# Fitting an antibody to a cAMP-binding protein

The target is a cAMP-binding protein from Fusibacter, or possibly one domain of it. The site considered here spans several strands and neighbouring loops, mixing hydrophobic and charged side chains.

Target sequence: MNDALRKIGSVVQFKQDDIIFFEGEPGDAIYILLSGSVIACRTSDIDGRMIVLATLNTGAVFGEMAVIHEHKRSATIIAQAPILALRIDKANFGQFIMLEPKYAINMLKTLAGRIECTRSRCGEKGC

The binder is an antibody Fv, initially without a reliable predicted pose.

Starting heavy and light chains: VH: EVQLLESGGGLVQPGGSLRLSCAASGFTFDDSAMSWVRQAPGKGLEWVSAIDDSGDNTYYADSVKGRFTISRDNSKNTLYLQMNSLRAEDTAVYYCAKALNPLDPFDFWGQGTLVTVSS VL: DIQMTQSPSSLSASVGDRVTITCRASQSNRLLLNWYQQKPGKAPKLLIYAADRLASGVPSRFSGSGSGTDFTLTISSLQPEDFATYYCQQQKLSTSTFGQGTKVEIK

Co-folded model of the target and the binder:
């Protein structure tokens, strides 16, 4: 990790099972997963059960939706293993994209994949 | 209806091995997380092990790590528990239990199979 | 690690009584706190999930509540079929932990 990234973000640690943030909280940062994996989930509005949305692995960006759309967190993120992540305050999001455009491209690929998955399921019941 | 049927329990000597099976029906097995929970005679419930829907992630209680192996065969709708190096304290009724995902509660339980570890 | 402590370990009550069982978790996450009922010789049955939500088919006399690290299962009017052992449970990704159980007996 280069010196420019260290100036705009902080390396943070979480233990297995730690909650990085909860659905519904204000979004103040994005995270880049440096090691380990996390699960994204949310609570069903219907019965209050947990819905697992995705497993995210090293190199993934998460928490970006609340920063990009300036909305509350859309998911709860739970460490599946001990993790290291780079936390980047939302004020530094633009600078992060300029420093590391590969992450912006990877975020676009991830979002495109989610859109294609949603379109597939909406053509069938259970979307 | 959801059915979970454990089998493979019995009497075994300390240091021995035993393989438990749990046959599942009435739901989409490969969409569900599965666990083993045991109960020693007259005692409370103790979680033993869990496995996610694909089998890629497995988890164990400290008391069984290195001795027990959970696995599943999604083509046969069957959950397994391989138990090695058995000890007297492993004597219990072993239940298999189903959840939709690893964070959900255990919705459905089998009736259990008794494992007795004794000389 | 999460530790789950139930209180009391047993109680005696009459039909119609209000019964309260408590569960203390060493770490708090009410969304993953569940309650189970077990009758002698039977497998456990889910009663309450996410601290306060009734599982399908569970009578409304059962309720759950709690905040922080302290959680409560309440039976508002005990029925003959409610004499059983009750367990709280905290579900996590890598582990699951049960309380030691509370036996509810007929007086």
């Amino acid at each position: 990790m280069n010196d420019a990234l260290r100036k705009i973000g902080s390396v943070v640690q979480f233990k297995q099972d730690d909650i990085i943030f909860f659905e519904g909280e204000p979004g103040d940062a994005i995270y880049i997963l440096l090691s380990g994996s996390v699960i994204a989930c949310r609570t069903s509005d219907i019965d209050g059960r947990m819905i697992v949305l995705a497993t995210l692995n090293t190199g993934a960006v998460f928490g970006e939706m609340a920063v990009i759309h300036e909305h509350k967190r859309s998911a709860t993120i739970i460490a599946q293993a001990p993790i290291l992540a780079l936390r980047i305050d939302k004020a530094n999001f633009g600078q992060f994209i300029m420093l590391e455009p590969k992450y912006a491209i990877n975020m676009l690929k991830t979002l495109a994949g989610r859109i294609e998955c949603t379109r597939s399921r909406c053509g069938e019941k259970g979307c | 209806e959801v059915q979970l049927l454990e089998s493979g329990g019995g009497l075994v000597q300390p240091g021995g091995s035993l393989r438990l099976s749990c046959a599942a029906s009435g739901f989409t097995f490969d969409d569900s997380a599965m666990s083993w929970v045991r109960q020693a005679p007259g005692k409370g419930l103790e979680w033993v092990s869990a496995i996610d829907d694909s089998g890629d992630n497995t988890y164990y209680a400290d008391s069984v790590k290195g001795r027990f192996t959970i696995s599943r065969d999604n083509s046969k709708n069957t959950l397994y528990l391989q138990m090695n190096s058995l000890r007297a304290e492993d004597t219990a009724v072993y239940y298999c239990a189903k959840a939709l995902n690893p964070l959900d509660p255990f919705d459905f339980w089998g009736q259990g199979t008794l494992v007795t570890v004794s000389s | 690690d999460i530790q789950m402590t139930q209180s009391p370990s047993s109680l005696s009550a009459s039909v119609g009584d209000r019964v309260t069982i408590t569960c203390r978790a060493s770490q708090s996450n009410r969304l993953l706190l569940n309650w189970y009922q077990q009758k002698p010789g039977k497998a456990p049955k889910l009663l309450i999930y996410a601290a306060d939500r009734l599982a399908s088919g569970v009578p409304s006399r059962f309720s759950g509540s709690g905040s922080g690290t302290d959680f409560t299962l309440t039976i508002s009017s005990l029925q003959p079929e409610d004499f059983a052992t009750y367990y709280c449970q905290q579900q996590k990704l890598s582990t699951s932990t049960f309380g030691q159980g509370t036996k509810v007996e007929i007086k």

Numbering runs sequentially along each chain, and binder residues are labelled heavy or light. All structures and outcomes here come from models, with no experimental testing. Each candidate is compared with the parent sequence, the best design up to that point.

## Light-chain CDR-L1 and CDR-L2

The first mutation is light L32F in CDR-L1, where the leucine has no assignable contacts because the starting pose is uncertain. The candidate comes out ahead in the prediction and becomes the parent sequence. Light Phe32 rests against target Met50 and Ile78, and its broad ring probably covers this hydrophobic patch better than leucine can.

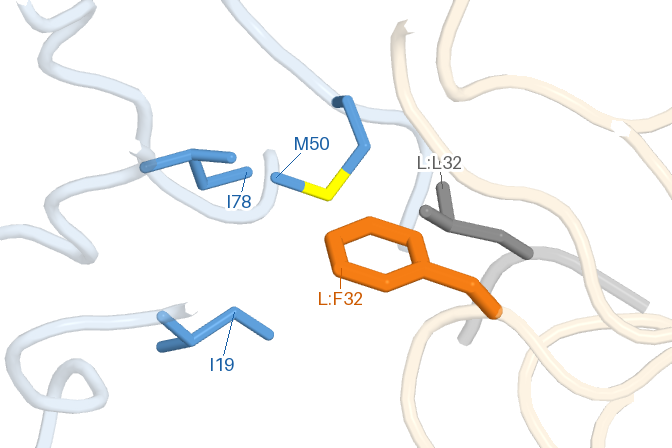
Light L32F beside target Ile19, Met50 and Ile78, with the old side chain gray, the new one orange and target residues blue. Only one of the repeated predictions is pictured each time, with dashes for its possible hydrogen bonds; the text counts only contacts that most of the models share.

Light A55E replaces a CDR-L2 alanine that has no consistent contact with the target. This is a better predicted binder, and the mutation is carried forward. Light Glu55 forms a salt bridge with target Arg49, which likely outweighs the accompanying loss of contact between light Leu93 and target Gln80.

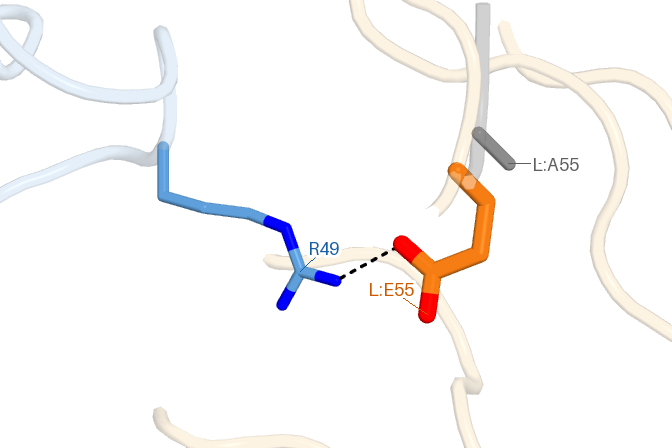
Light A55E with target Arg49.

In CDR-L1, light Asn29 lies against target Phe22. With light N29R the prediction is about level, so the parent sequence stays. The arginine hydrogen-bonds to the backbone of target Asp17 and touches Ile19, while light Leu31 gains contact with target Thr43. These new contacts bring no clear advantage, perhaps because they merely offset leaving target Phe22.

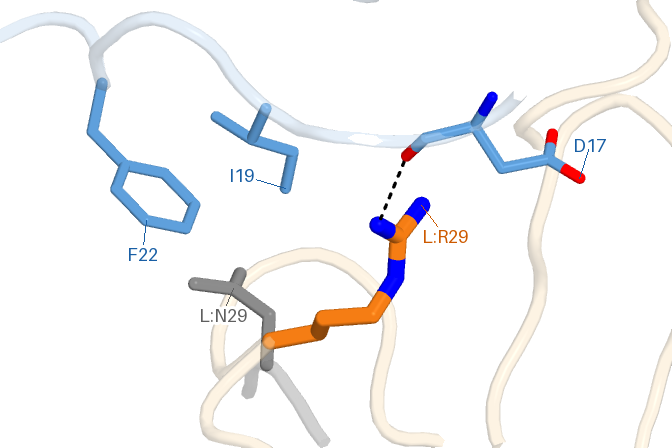
Light N29R among target Asp17, Ile19 and Phe22.

## The heavy-chain CDR-H3 loop

Heavy D104W alters an aspartate that hydrogen-bonds to the backbone of target Met50. The candidate falls far behind in the prediction and is dropped. It has no dependable pose, suggesting that a bulky indole cannot stand in for a small polar group so close to the target strand.

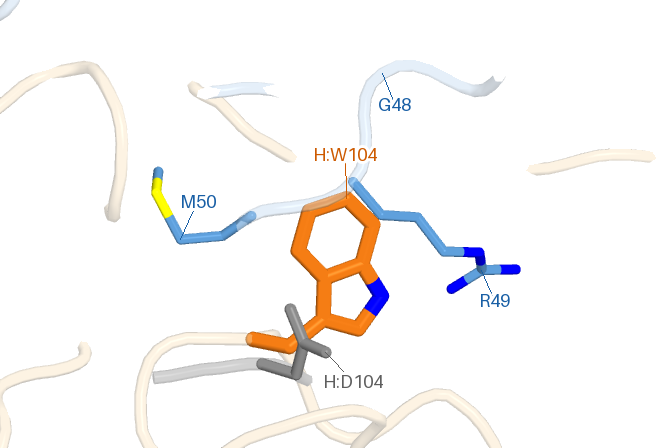
Heavy D104W near target Gly48, Arg49 and Met50.

Next door, heavy Leu103 packs against target Met50 and Ile78. Heavy G103, the product of mutation L103G, gives a much poorer predicted binder, which is set aside. The model cannot place it with confidence. Glycine removes the hydrophobic side chain and loosens the loop, and either could be responsible.

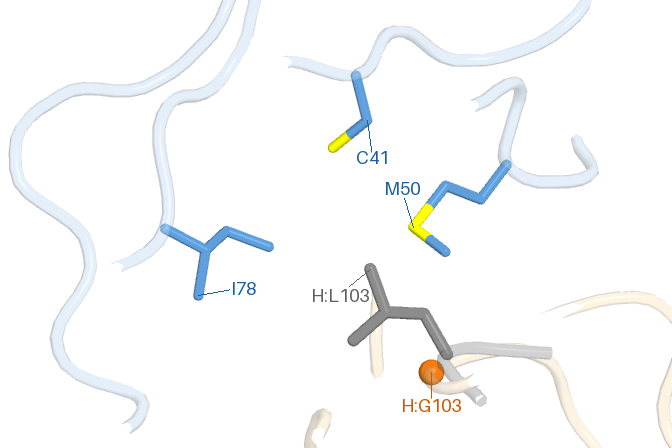
Heavy L103G with target Cys41, Met50 and Ile78.

Heavy D107W exchanges an aspartate, salt-bridged to target Arg49, for tryptophan. Predicted binding is far weaker, and the parent sequence stands. No reliable pose emerges, and this candidate alone cannot separate the loss of charge from the added bulk.

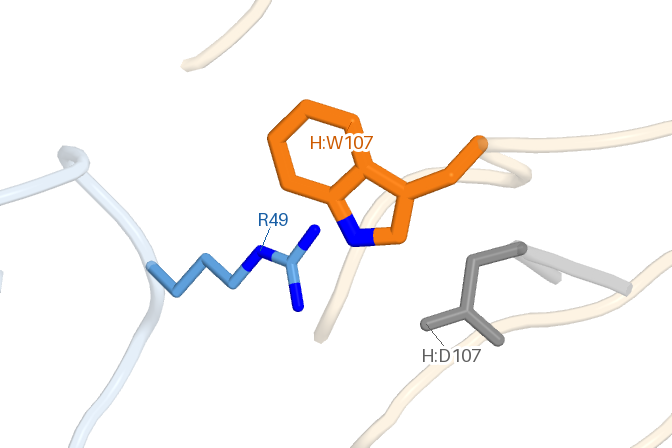
Heavy D107W beside target Arg49.

## The light-chain framework and CDR-L3

Light Tyr49, a framework residue, lies along target Asp47, Gly48 and Arg49 and hydrogen-bonds to the Asp47 backbone. Light Y49K comes out far behind in the prediction and is not kept. Its placement is uncertain. Lysine lacks the flat ring and may bring an unwelcome positive charge near target Arg49.

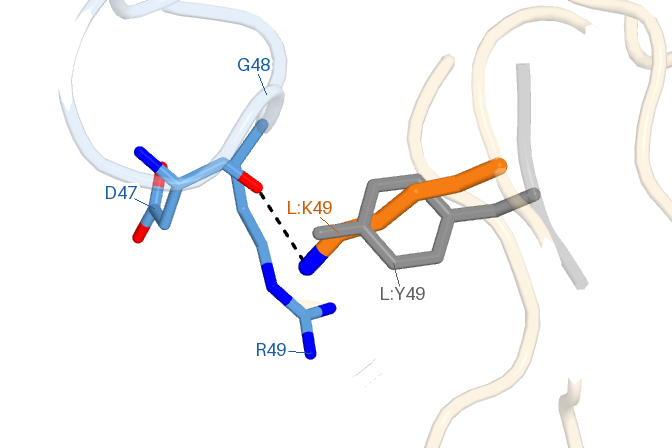
Light Y49K with target Asp47, Gly48 and Arg49.

Light S94P changes a CDR-L3 serine that touches target Gln16 and hydrogen-bonds to target Asp17 through both backbone and side chain. The result is a much poorer predicted binder, so serine stays. The model finds no convincing pose. Proline has neither a hydroxyl nor a backbone NH to offer, and it may also distort the loop.

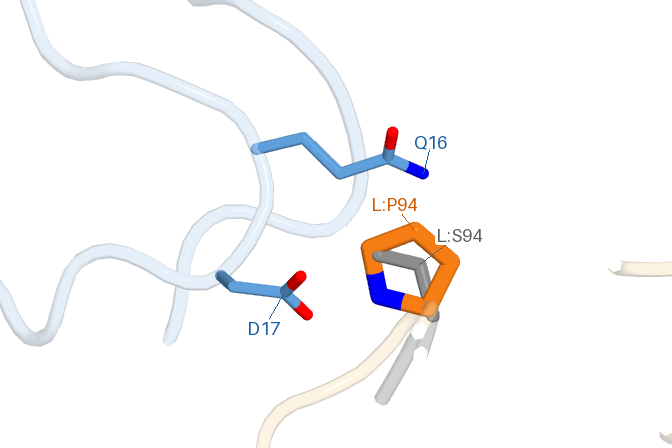
Light S94P laid onto the parent's pose, with target Gln16 and Asp17.

Light S94E puts glutamate in place of the same serine beside target Gln16 and Asp17. It too lands far behind in the prediction and is discarded. The pose is again unresolved; a longer, negative side chain would plausibly be repelled by the target aspartate.

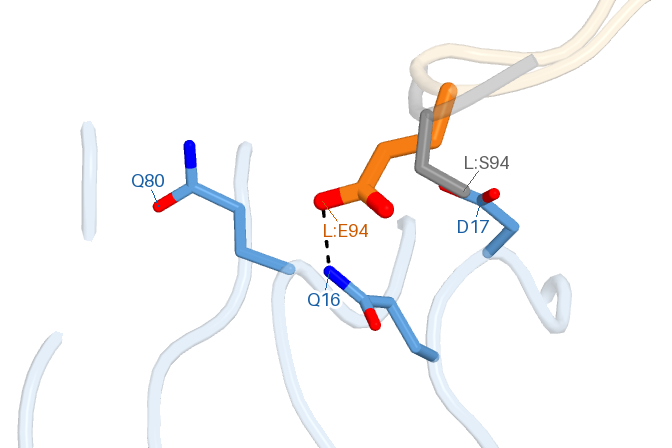
Light S94E near target Gln16, Asp17 and Gln80.

Light Y49G removes the framework ring that covers target Asp47 to Arg49. The candidate is a poorer predicted binder and is not adopted, though it falls less far than the lysine variant. Glycine makes no lasting contact. Heavy Asn101 loses target Val52 and light Asn29 loses target Phe22, while heavy Asp104 gains packing on target Met50 and light Leu93 regains target Gln80. Together, the two substitutions suggest that the tyrosine is useful and that lysine adds a penalty of its own.

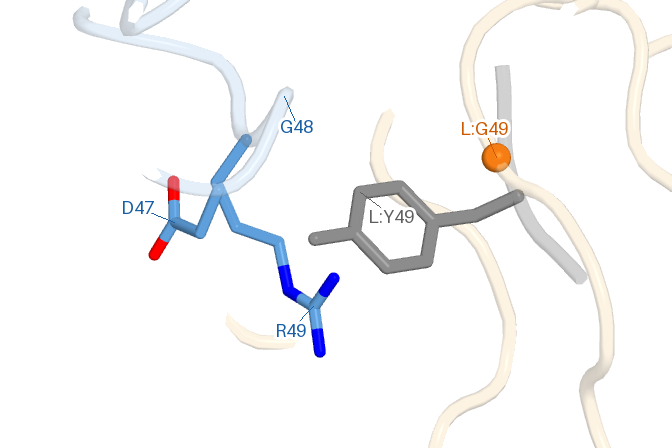
Light Y49G with target Asp47, Gly48 and Arg49.

In CDR-L3, light Leu93 packs against target Ile39 and Ile78, and its backbone hydrogen-bonds to target Asp17. Light L93S puts the candidate far behind in the prediction, leaving the parent sequence unchanged. No trustworthy pose remains. Serine could still make the backbone bond, so lost hydrophobic packing is the likelier cause.

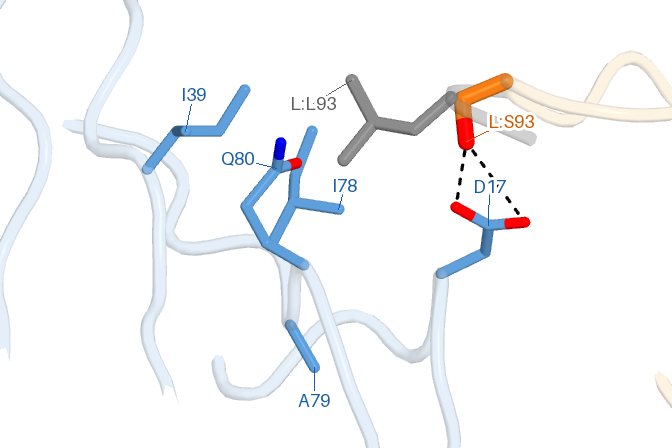
Light L93S among target Asp17, Ile39, Ile78, Ala79 and Gln80.

Light S94L tests a hydrophobic replacement for the serine bonded to target Asp17. Predicted binding drops sharply, and the mutation is rejected. As with proline and glutamate, the pose is uncertain. All three lack the hydroxyl and take up more room, which points to a need for a small hydrogen-bond donor.

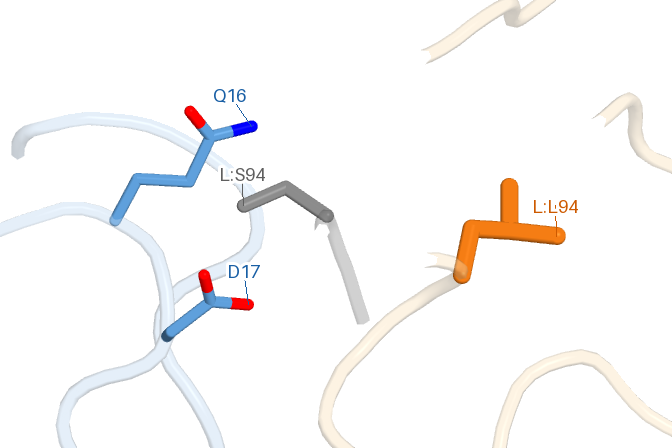
Light S94L superimposed on the parent's pose, with target Gln16 and Asp17.

## CDR-H3 beside target Arg49 and Met50

Heavy D107T substitutes threonine for the aspartate paired with target Arg49. The prediction hardly moves, and the parent sequence is retained. Threonine only grazes the arginine, while light Leu31 picks up contact with target Met50. This salt bridge therefore seems dispensable, perhaps because light Glu55 also pairs with the arginine, and the tryptophan result more likely reflects bulk.

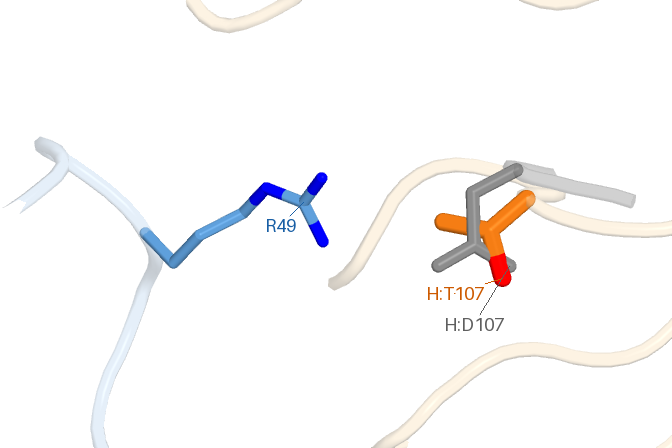
Heavy D107T beside target Arg49.

Heavy D104N turns the aspartate bonded to the backbone of target Met50 into its amide. The candidate comes out far ahead in the prediction and becomes the parent sequence. Heavy Asn104 keeps a hydrogen bond to that backbone and packs against target Arg49 and Met50. Heavy Leu100 also gains contact with target Arg49, and light Leu93 recovers target Gln80. Unlike tryptophan, asparagine preserves the size and polarity of aspartate, and a neutral amide is probably less costly to bury.

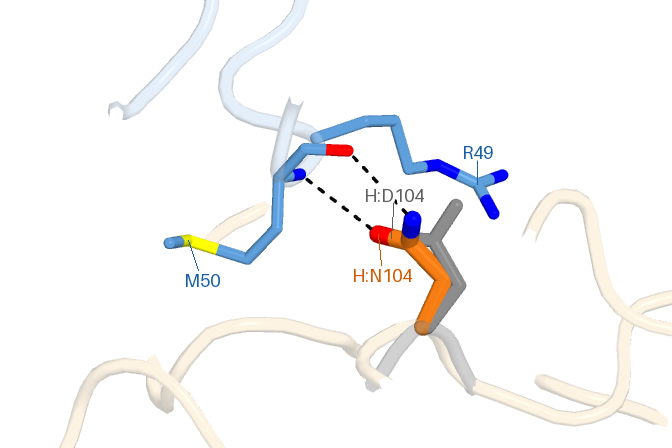
Heavy D104N with target Arg49 and Met50.

## The assembled interface

The best design carries light L32F + light A55E + heavy D104N. It is a far better predicted binder than the start, although confidence in its modelled interface is only moderate.

Final heavy and light chains: VH: EVQLLESGGGLVQPGGSLRLSCAASGFTFDDSAMSWVRQAPGKGLEWVSAIDDSGDNTYYADSVKGRFTISRDNSKNTLYLQMNSLRAEDTAVYYCAKALNPLNPFDFWGQGTLVTVSS VL: DIQMTQSPSSLSASVGDRVTITCRASQSNRLFLNWYQQKPGKAPKLLIYAADRLESGVPSRFSGSGSGTDFTLTISSLQPEDFATYYCQQQKLSTSTFGQGTKVEIK

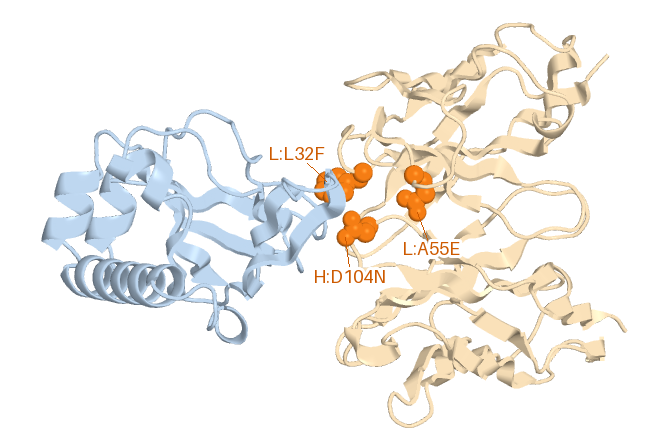
The final complex, with the target pale blue, the binder pale orange and the side chains that differ from the start as orange spheres.

## What this target wants

The predictions favor hydrophobic cover for target Met50, Ile78 and Ile39, supplied by an aromatic ring at light 32 and leucines at heavy 103 and light 93. Along the backbone of target Met50, they favor a compact, neutral amide at heavy 104, beside the hydrogen bond from heavy Asn101.

Around target Asp47 to Arg49, the models prefer tyrosine at light 49 and an acidic side chain at light 55, while heavy 107 accepts either aspartate or threonine. At target Asp17, they prefer the small hydroxyl of light Ser94.

The changes to avoid, by these predictions, are tryptophan at heavy 104 or 107, trimming either leucine, lysine or glycine at light 49, and proline, glutamate or leucine at light 94.